# Substitutions in a minibinder against a NUMOD4 motif-containing HNH endonuclease

The target was a NUMOD4 motif-containing HNH endonuclease from Bacillaceae.

Target sequence: MEEVWRDIEYYVDLYQVSNLGNVKSLKKQVPVSINGRLRTYPERMLAQEWIKGYKRVNLYKNGKLKKNLVHRLVAKAFVDGCEKDLHVNHINGIPHDNRASNLEWVTIKQNAIHKTTILNKKPRGIYKTEGKWRSEIVFNQKKFGLGTYESKADAYKAYYEKHMSLRGVEPWNLNEFPTH

Starting binder sequence: QEEAIEALLAALEELEEPLDPDEFAFLAFYLIAKARGEEPDDDEDAEPFTPEILAEFKSDIPPDVMKQAVEIIQ

This is the structural model for those sequences.
Amino acid sequence: MEEVWRDIEYYVDLYQVSNLGNVKSLKKQVPVSINGRLRTYPERMLAQEWIKGYKRVNLYKNGKLKKNLVHRLVAKAFVDGCEKDLHVNHINGIPHDNRASNLEWVTIKQNAIHKTTILNKKPRGIYKTEGKWRSEIVFNQKKFGLGTYESKADAYKAYYEKHMSLRGVEPWNLNEFPTH
Amino acid sequence: QEEAIEALLAALEELEEPLDPDEFAFLAFYLIAKARGEEPDDDEDAEPFTPEILAEFKSDIPPDVMKQAVEIIQ
């Protein structure tokens, strides 16, 4: 996946965020004397802090500091559907995996449902129906039926492959869900 | 006072373990605005600059330089 950089709103010319969850400080000139002498600093990657399993950066503008959750910076720059009162959800359930492809804007209710799904270890879009396993996926408000299978593993495979094709990210944490 | 601010800026540049460049830039912009009598941006969403923010820096500021900084900021 190729890394793409975009400006962070309010911080144009100061900071950028990437679709892979990286944040960088752009090249800048900093006054080092009242008399106007400047020092040039090159662009550099920002170190990220851990905060309760999430990642956070400090962004500075005009003598002021704001602490920013990295997933919000990524989602605002790269993920369609940002609206008031929406939350950012990590699709694969890994709160520090801030690739844009792993992020979505959700309501509080949708977020709670996803967390329950992770706790119950039931991948989205796989259903047992009359002794068989149905696979389906919703993407861009369209429902894709992926088939009905005799084995759960085949339904998982169909979902995994379609999800990778549509979003470029795994649909669940492979260490926590059976692939077979 | 301008002289105290210039002295602090010089001390910050000359630390054996330099400040993180963003931390230095942040502090330098603030100190120079203060020396010029300029109000910091009054953006309601931004945290006001206080001496407590210096304690949150990743950089290790020597005690004597920290004392200078706190006196100027207050």

All structures and binding effects described here are computed estimates that would need confirming by experiment.

## Mutant 1: E6A/D41E

In our computational screen, E6A/D41E was predicted to leave binding about the same as in the starting design, which remained the reference. In the binder's first helix, Glu6 had packed against and hydrogen-bonded to target Ser33 and Ile34, whereas alanine only grazed Ile34. In the binder's long loop, Glu41 and Glu47 gained backbone hydrogen bonds to target Lys64 and Leu65, respectively. Binder Phe29 also moved from target Val30 and Pro31 to Asn62 and Gly63. Gains and losses may have cancelled.

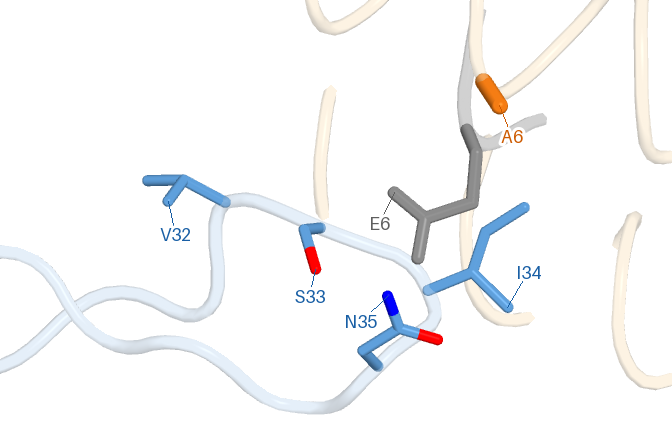
E6A is shown with the old side chain in gray, the new one in orange, and target Val32, Ser33, Ile34 and Asn35 in blue. Throughout, dashed lines are the polar contacts of just the one model drawn; the text follows the consensus of the predictions, so the two can differ.

## Mutant 2: F49L

Predicted binding after F49L was essentially unchanged, and the reference was kept. Both phenylalanine and leucine at this loop position only brushed target Gly63, suggesting that the aromatic ring contributed little. A new salt bridge from binder Asp45 to target Lys66 brought no evident net benefit.

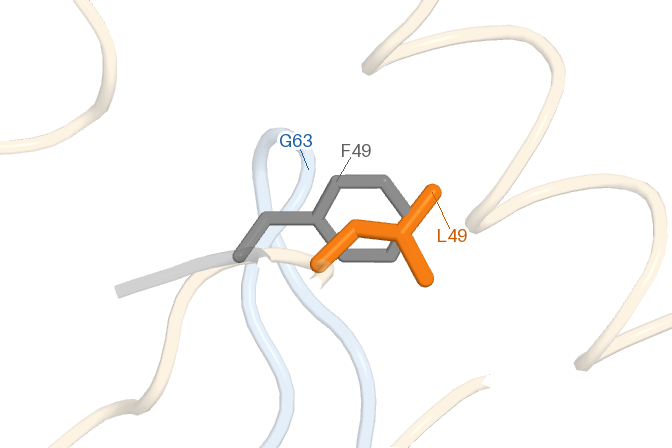
F49L is shown beside target Gly63.

## Mutant 3: D22W

D22W, in the binder's second helix, strongly disfavored binding in the model and was discarded. Asp22 had formed salt bridges with target Lys28 and Arg44, hydrogen-bonded to Tyr15 and Ser25, and rested against Tyr60. The mutant could not be placed reliably on the target. A bulky, neutral indole probably could neither fit this polar site nor complement its positive charge.

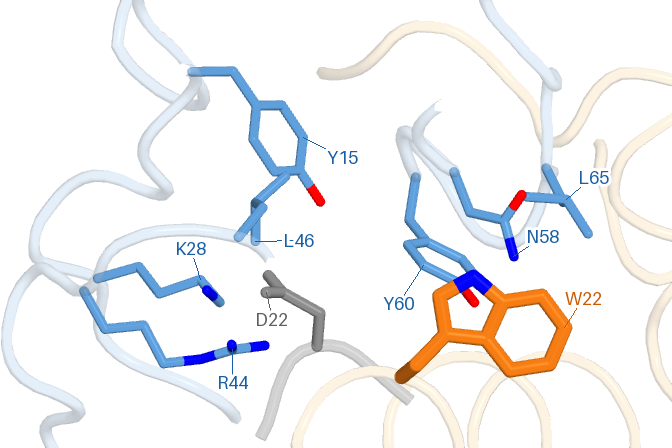
D22W is overlaid on the reference pose among target Tyr15, Lys28, Arg44 and Tyr60.

## Mutant 4: F24N

The screen predicted that F24N would weaken binding greatly, so the reference stood. Phe24, in the binder's second helix, had lain against target Val30, Val32 and Tyr41, and no dependable binding arrangement emerged with asparagine. A small polar amide was presumably a poor cover for this hydrophobic patch.

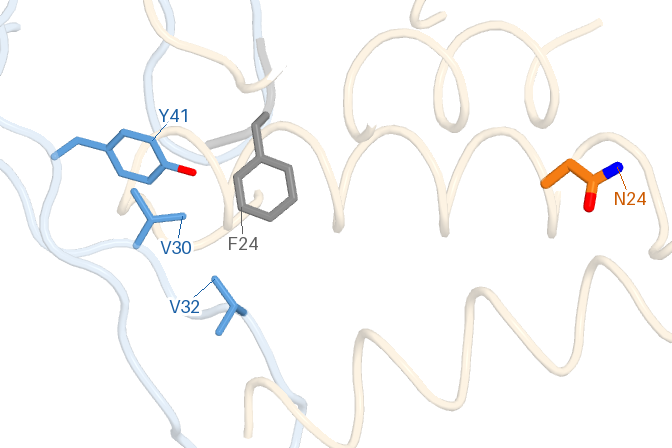
F24N is overlaid on the reference pose beside target Val30, Val32 and Tyr41.

## Mutant 5: A46G

Computed binding after A46G was greatly improved, and this mutant became the reference. In the binder's long loop, Ala46 had packed against target Lys64, while glycine lay lightly along Lys64, Leu65 and Lys66. Binder Leu9 gained contact with target Ser33, and binder Asp22 lost its hydrogen bond to target Ser25. Binder Phe29 shifted to target Asn62 and Gly63, though it had also done so in E6A/D41E without benefit.

Glycine allows backbone angles that are unfavorable for alanine, so it may have let the loop settle more comfortably along the target strand. The contacts alone did not account for the size of the gain.

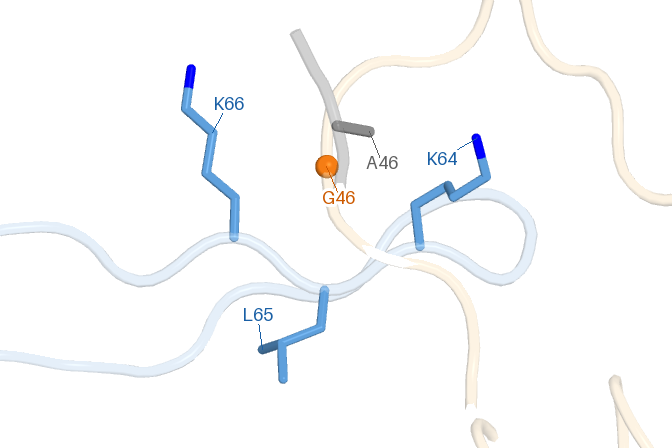
A46G is shown alongside target Lys64, Leu65 and Lys66.

## Mutant 6: A33Q/F49L

A33Q/F49L favored binding in the model, and both substitutions joined A46G in the reference. Binder position 33, in the second helix, had no persistent target contact as either residue, and loop position 49 still only skimmed target Gly63. The contacts therefore did not explain the improvement. F49L had been neutral before Gly46 was present, and this mutant did not separate it from A33Q, so neither could be given the credit.

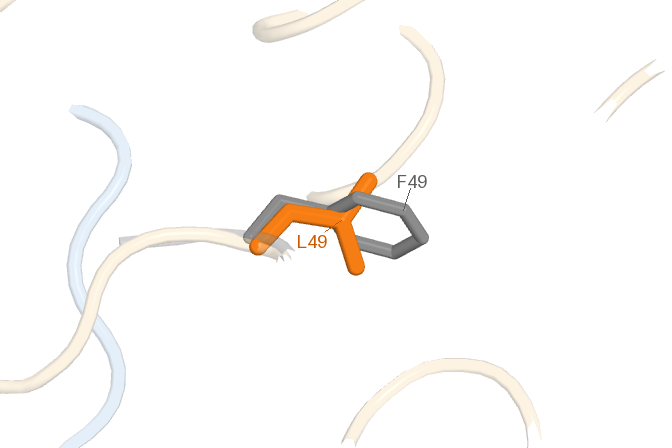
F49L is shown with no target residue close enough to be drawn.

## Mutant 7: S59G/V70I

In the screen, S59G/V70I was predicted to leave binding about the same and was not kept. Neither binder position 59, in a loop, nor position 70, in the fourth helix, engaged the target before or after. Elsewhere, binder Tyr30 gained a hydrogen bond to the backbone of target Gly63, while binder Asp41 and Pro48 lost contacts with target Lys64 and binder Phe24 left target Tyr41. These shifts may have offset one another.

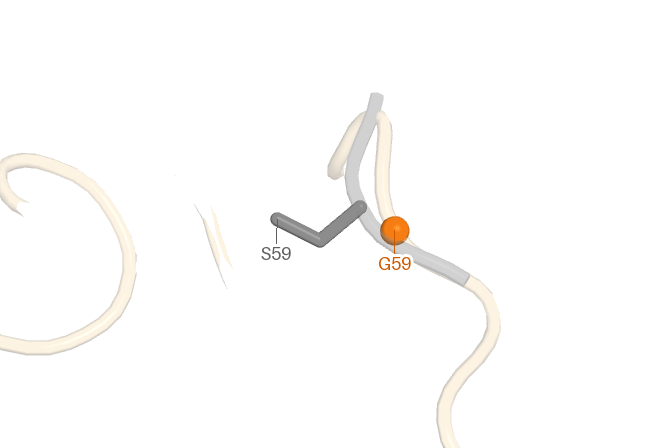
S59G is shown with no target residue within drawing distance.

## Mutant 8: S59G

Predicted binding after S59G alone was effectively unchanged, and the reference stayed. Neither serine nor glycine made lasting contact with the target. Unlike position 46, this loop site apparently had nothing to gain from a more flexible backbone.

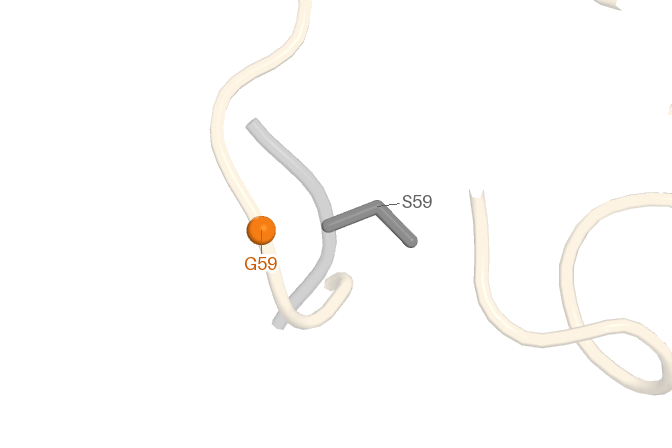
S59G is shown without any nearby target residue.

## Mutant 9: P48A

P48A, in the binder's long loop, had a neutral influence on modelled binding and was not adopted. Alanine packed against target Lys64 as proline had. A small nonpolar side chain seemed sufficient, even without the rigidity of the proline ring.

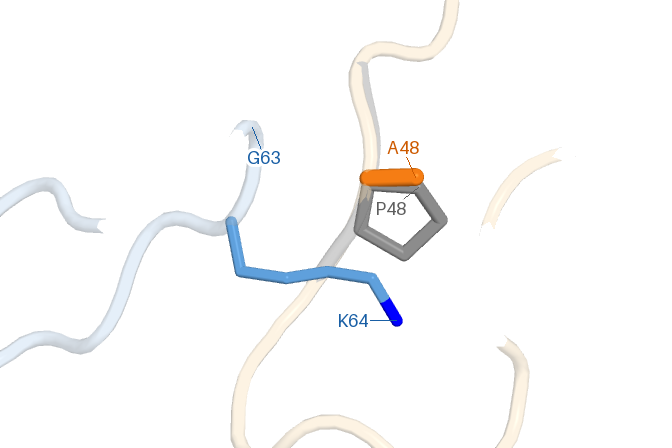
P48A is shown beside target Gly63 and Lys64.

## Mutant 10: V70I

V70I alone was predicted to make little difference to binding, leaving the reference in place. Neither side chain reached the target consistently from the fourth helix, which fitted a conservative hydrophobic exchange outside the interface.

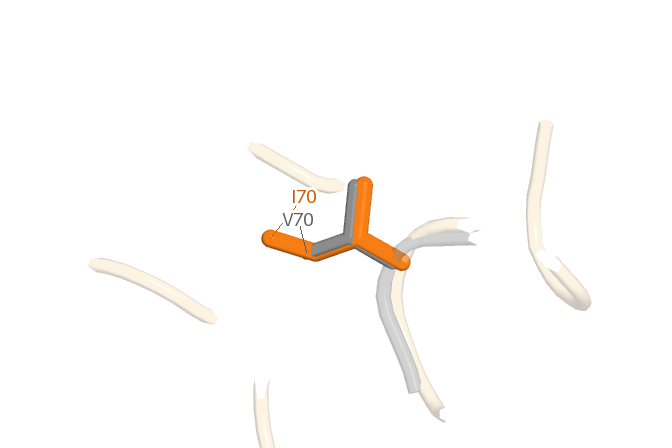
V70I is shown with no target residue near enough to include.

## Mutant 11: D22S/E47Q

Computed binding after D22S/E47Q was sharply reduced, and the pair was dropped. Binder Ser22 still touched target Tyr60 but lacked aspartate's hydrogen bond to Tyr15 and its salt bridges with Lys28 and Arg44. Neighboring binder Asp20 also lost its salt bridge with target Arg44. In the loop, binder Gln47 preserved the backbone hydrogen bond to target Leu65.

Loss of the carboxylate at position 22 was the likelier cause, in keeping with D22W. However, E47Q also removed a negative charge near a lysine-rich target strand, and its share was not isolated.

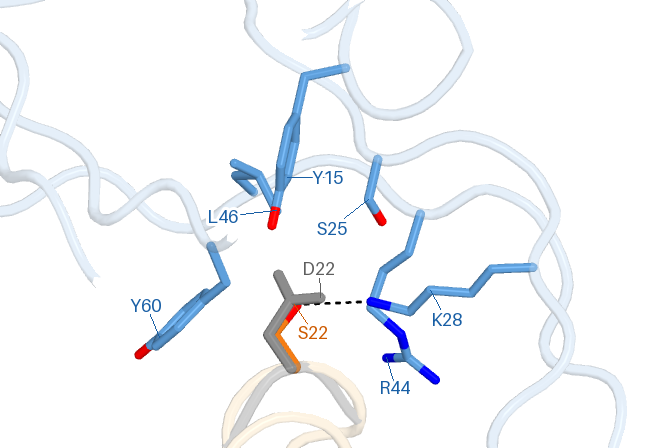
D22S is shown among target Tyr15, Ser25, Lys28, Arg44, Leu46 and Tyr60.

## Mutant 12: A10D/A55R

A10D/A55R disfavored binding in the model and was not carried forward. Neither alanine had been in regular contact with the target. Asp10, in the binder's first helix, only grazed target Arg37, forming no salt bridge despite the opposite charges, and Arg55 in the third helix found no partner. Binder Glu44 lost its packing against target Lys64. Aspartate's low helix propensity may have contributed, but the effect could not be assigned to either substitution.

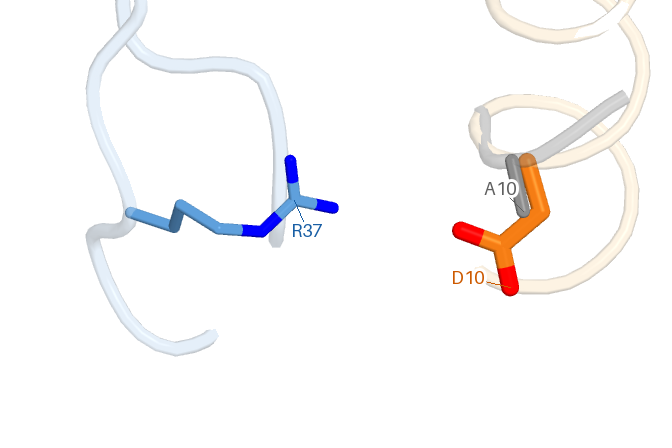
A10D is shown near target Arg37.

## Mutant 13: P48W

In our screen, P48W was predicted to weaken binding severely and was rejected. Tryptophan kept the loop's contact with target Lys64 and extended it to Gly63. However, binder Glu44 no longer packed against target Lys64, nor binder Leu9 against target Ser33. Since alanine had been tolerated here, the bulk of the indole was a more plausible cause than the loss of proline.

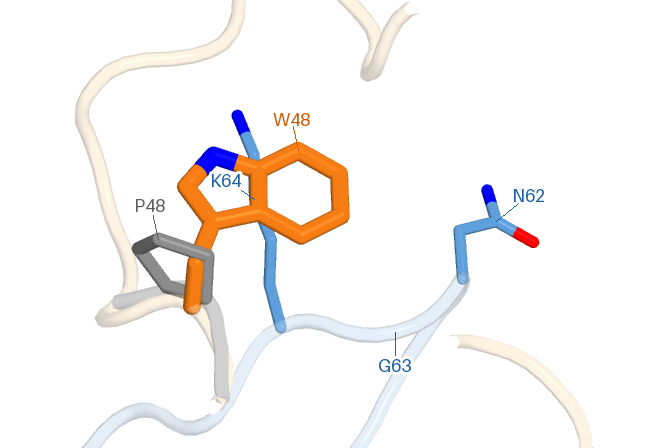
P48W is shown beside target Asn62, Gly63 and Lys64.

## Mutant 14: E14N

Expected binding after E14N was about the same, so the reference was retained. This position in the binder's first helix had no stable target contact as glutamate or asparagine. Its charge appeared dispensable, probably because it had no partner across the interface.

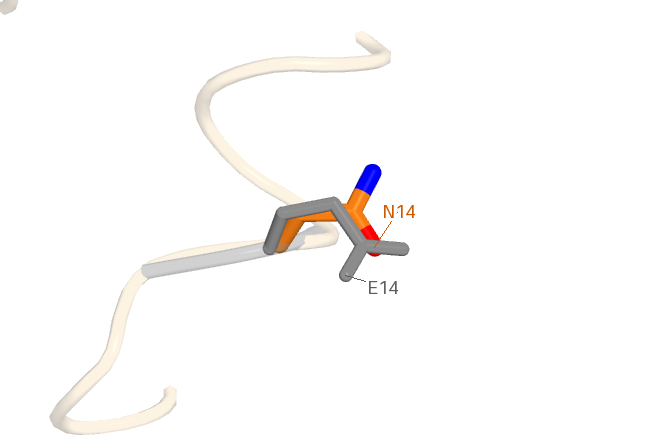
E14N is shown with no target residue in drawing range.

## Mutant 15: L9V

L9V, in the binder's first helix, was neutral for predicted binding and was not kept. Leucine had rested on target Ser33, whereas the shorter valine met Val32. Target Ile34 lost packing from binder Ile5 and Ala35 but gained it from binder Arg36, and binder Tyr30 picked up contact with target Gly63. The interface seemed to trade one set of contacts for a comparable one.

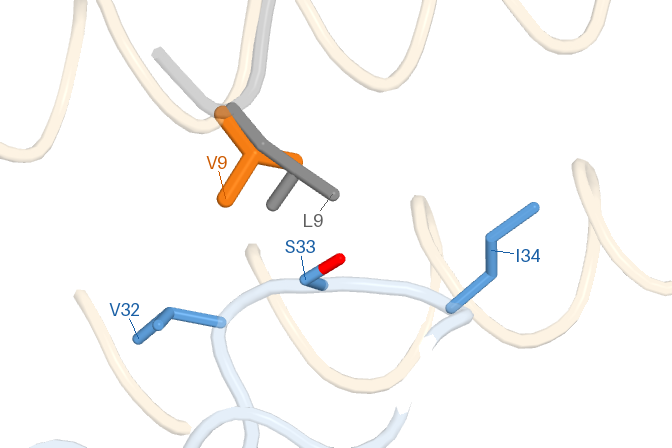
L9V is shown beside target Val32, Ser33 and Ile34.

## Mutant 16: E14N/K67Q

The screen predicted no appreciable change in binding for E14N/K67Q, and the reference stood. Both substitutions replaced a charged side chain with a neutral amide, in the binder's first and fourth helices respectively. Neither site held a target contact before or after, which probably explained the tolerance.

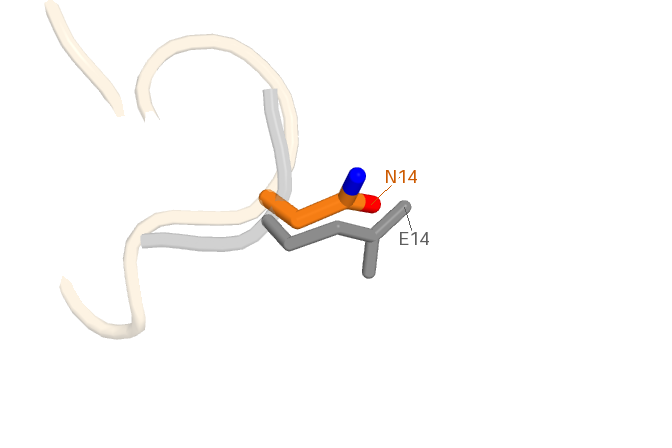
E14N is shown without any target residue close by.

## Mutant 17: R36V

Modelled binding after R36V was greatly reduced, and the substitution was discarded. Arg36, in the binder's second helix, had hydrogen-bonded to the backbone of target Ile34. The valine mutant gave no trustworthy bound structure. Valine's short, nonpolar side chain cannot donate that hydrogen bond, and its branching may also have unsettled the helix.

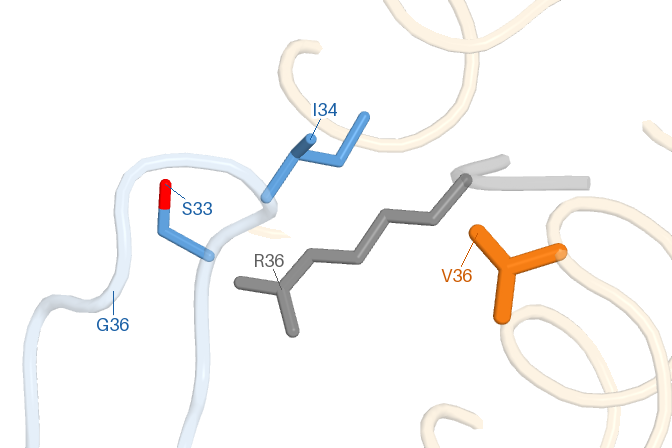
R36V is overlaid on the reference pose near target Ser33, Ile34 and Gly36.

## Mutant 18: P21Y

P21Y, at the start of the binder's second helix, strongly disfavored binding in the model and was not adopted. Pro21 had nestled against target Tyr41 and Arg44, but with tyrosine the binder's placement became uncertain. Proline is compact and suits the first turn of a helix. The larger ring may have crowded the site and disturbed the salt bridges of binder Asp20 and Asp22 on either side.

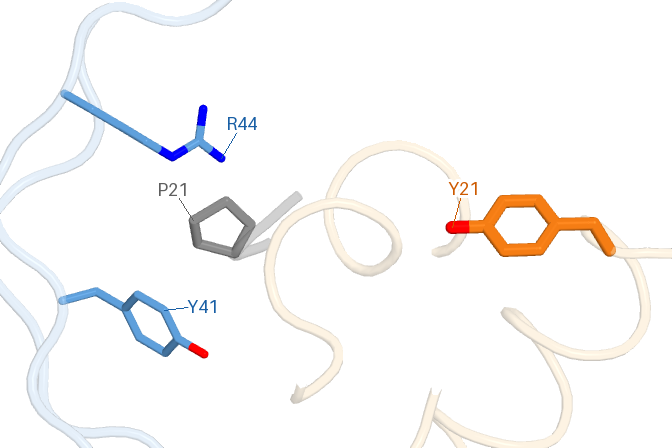
P21Y is overlaid on the reference pose beside target Tyr41 and Arg44.

## Final design: A33Q/A46G/F49L

The best design overall was mutant 6, carrying A33Q/A46G/F49L. It was predicted to bind far better than the starting design, and its interface was modelled with confidence.

Final binder sequence: QEEAIEALLAALEELEEPLDPDEFAFLAFYLIQKARGEEPDDDEDGEPLTPEILAEFKSDIPPDVMKQAVEIIQ

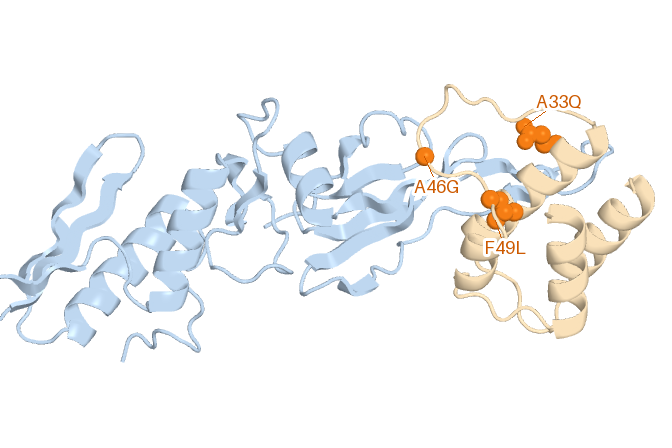
The final complex is shown with the target in pale blue, the binder in pale orange, and A33Q/A46G/F49L as orange spheres.

## What the predictions favored against this target

The predictions favored acidic side chains placed directly against the target's basic residues. Binder Asp22 paired with target Lys28 and Arg44 and hydrogen-bonded to Tyr15, with a compact proline beside it at binder position 21. Binder Asp20 also bridged to target Arg44, and binder Glu13 to target Arg37 and Arg39, although neither acid was tested by substitution.

Along the target stretch from Val30 to Ile34, the models favored hydrophobic packing supported by hydrogen bonds. Binder Phe24 covered target Val32 and nearby Tyr41, while the long side chain of binder Arg36 reached the backbone of target Ile34. Against target Asn62 to Lys66, they favored an acidic binder loop with glycine at position 46, a small residue at 48, and a backbone hydrogen bond from 47 to target Leu65. Binder Gln33 and Leu49 were predicted to help as a pair, for reasons the contacts did not reveal.

Binder positions 14, 59, 67 and 70 lay outside the interface and tolerated the substitutions tried without predicted gain. The predictions argued against replacing Asp22, putting bulky aromatics at 21 or 48, making position 24 small and polar, shortening Arg36 to valine, or introducing A10D/A55R together.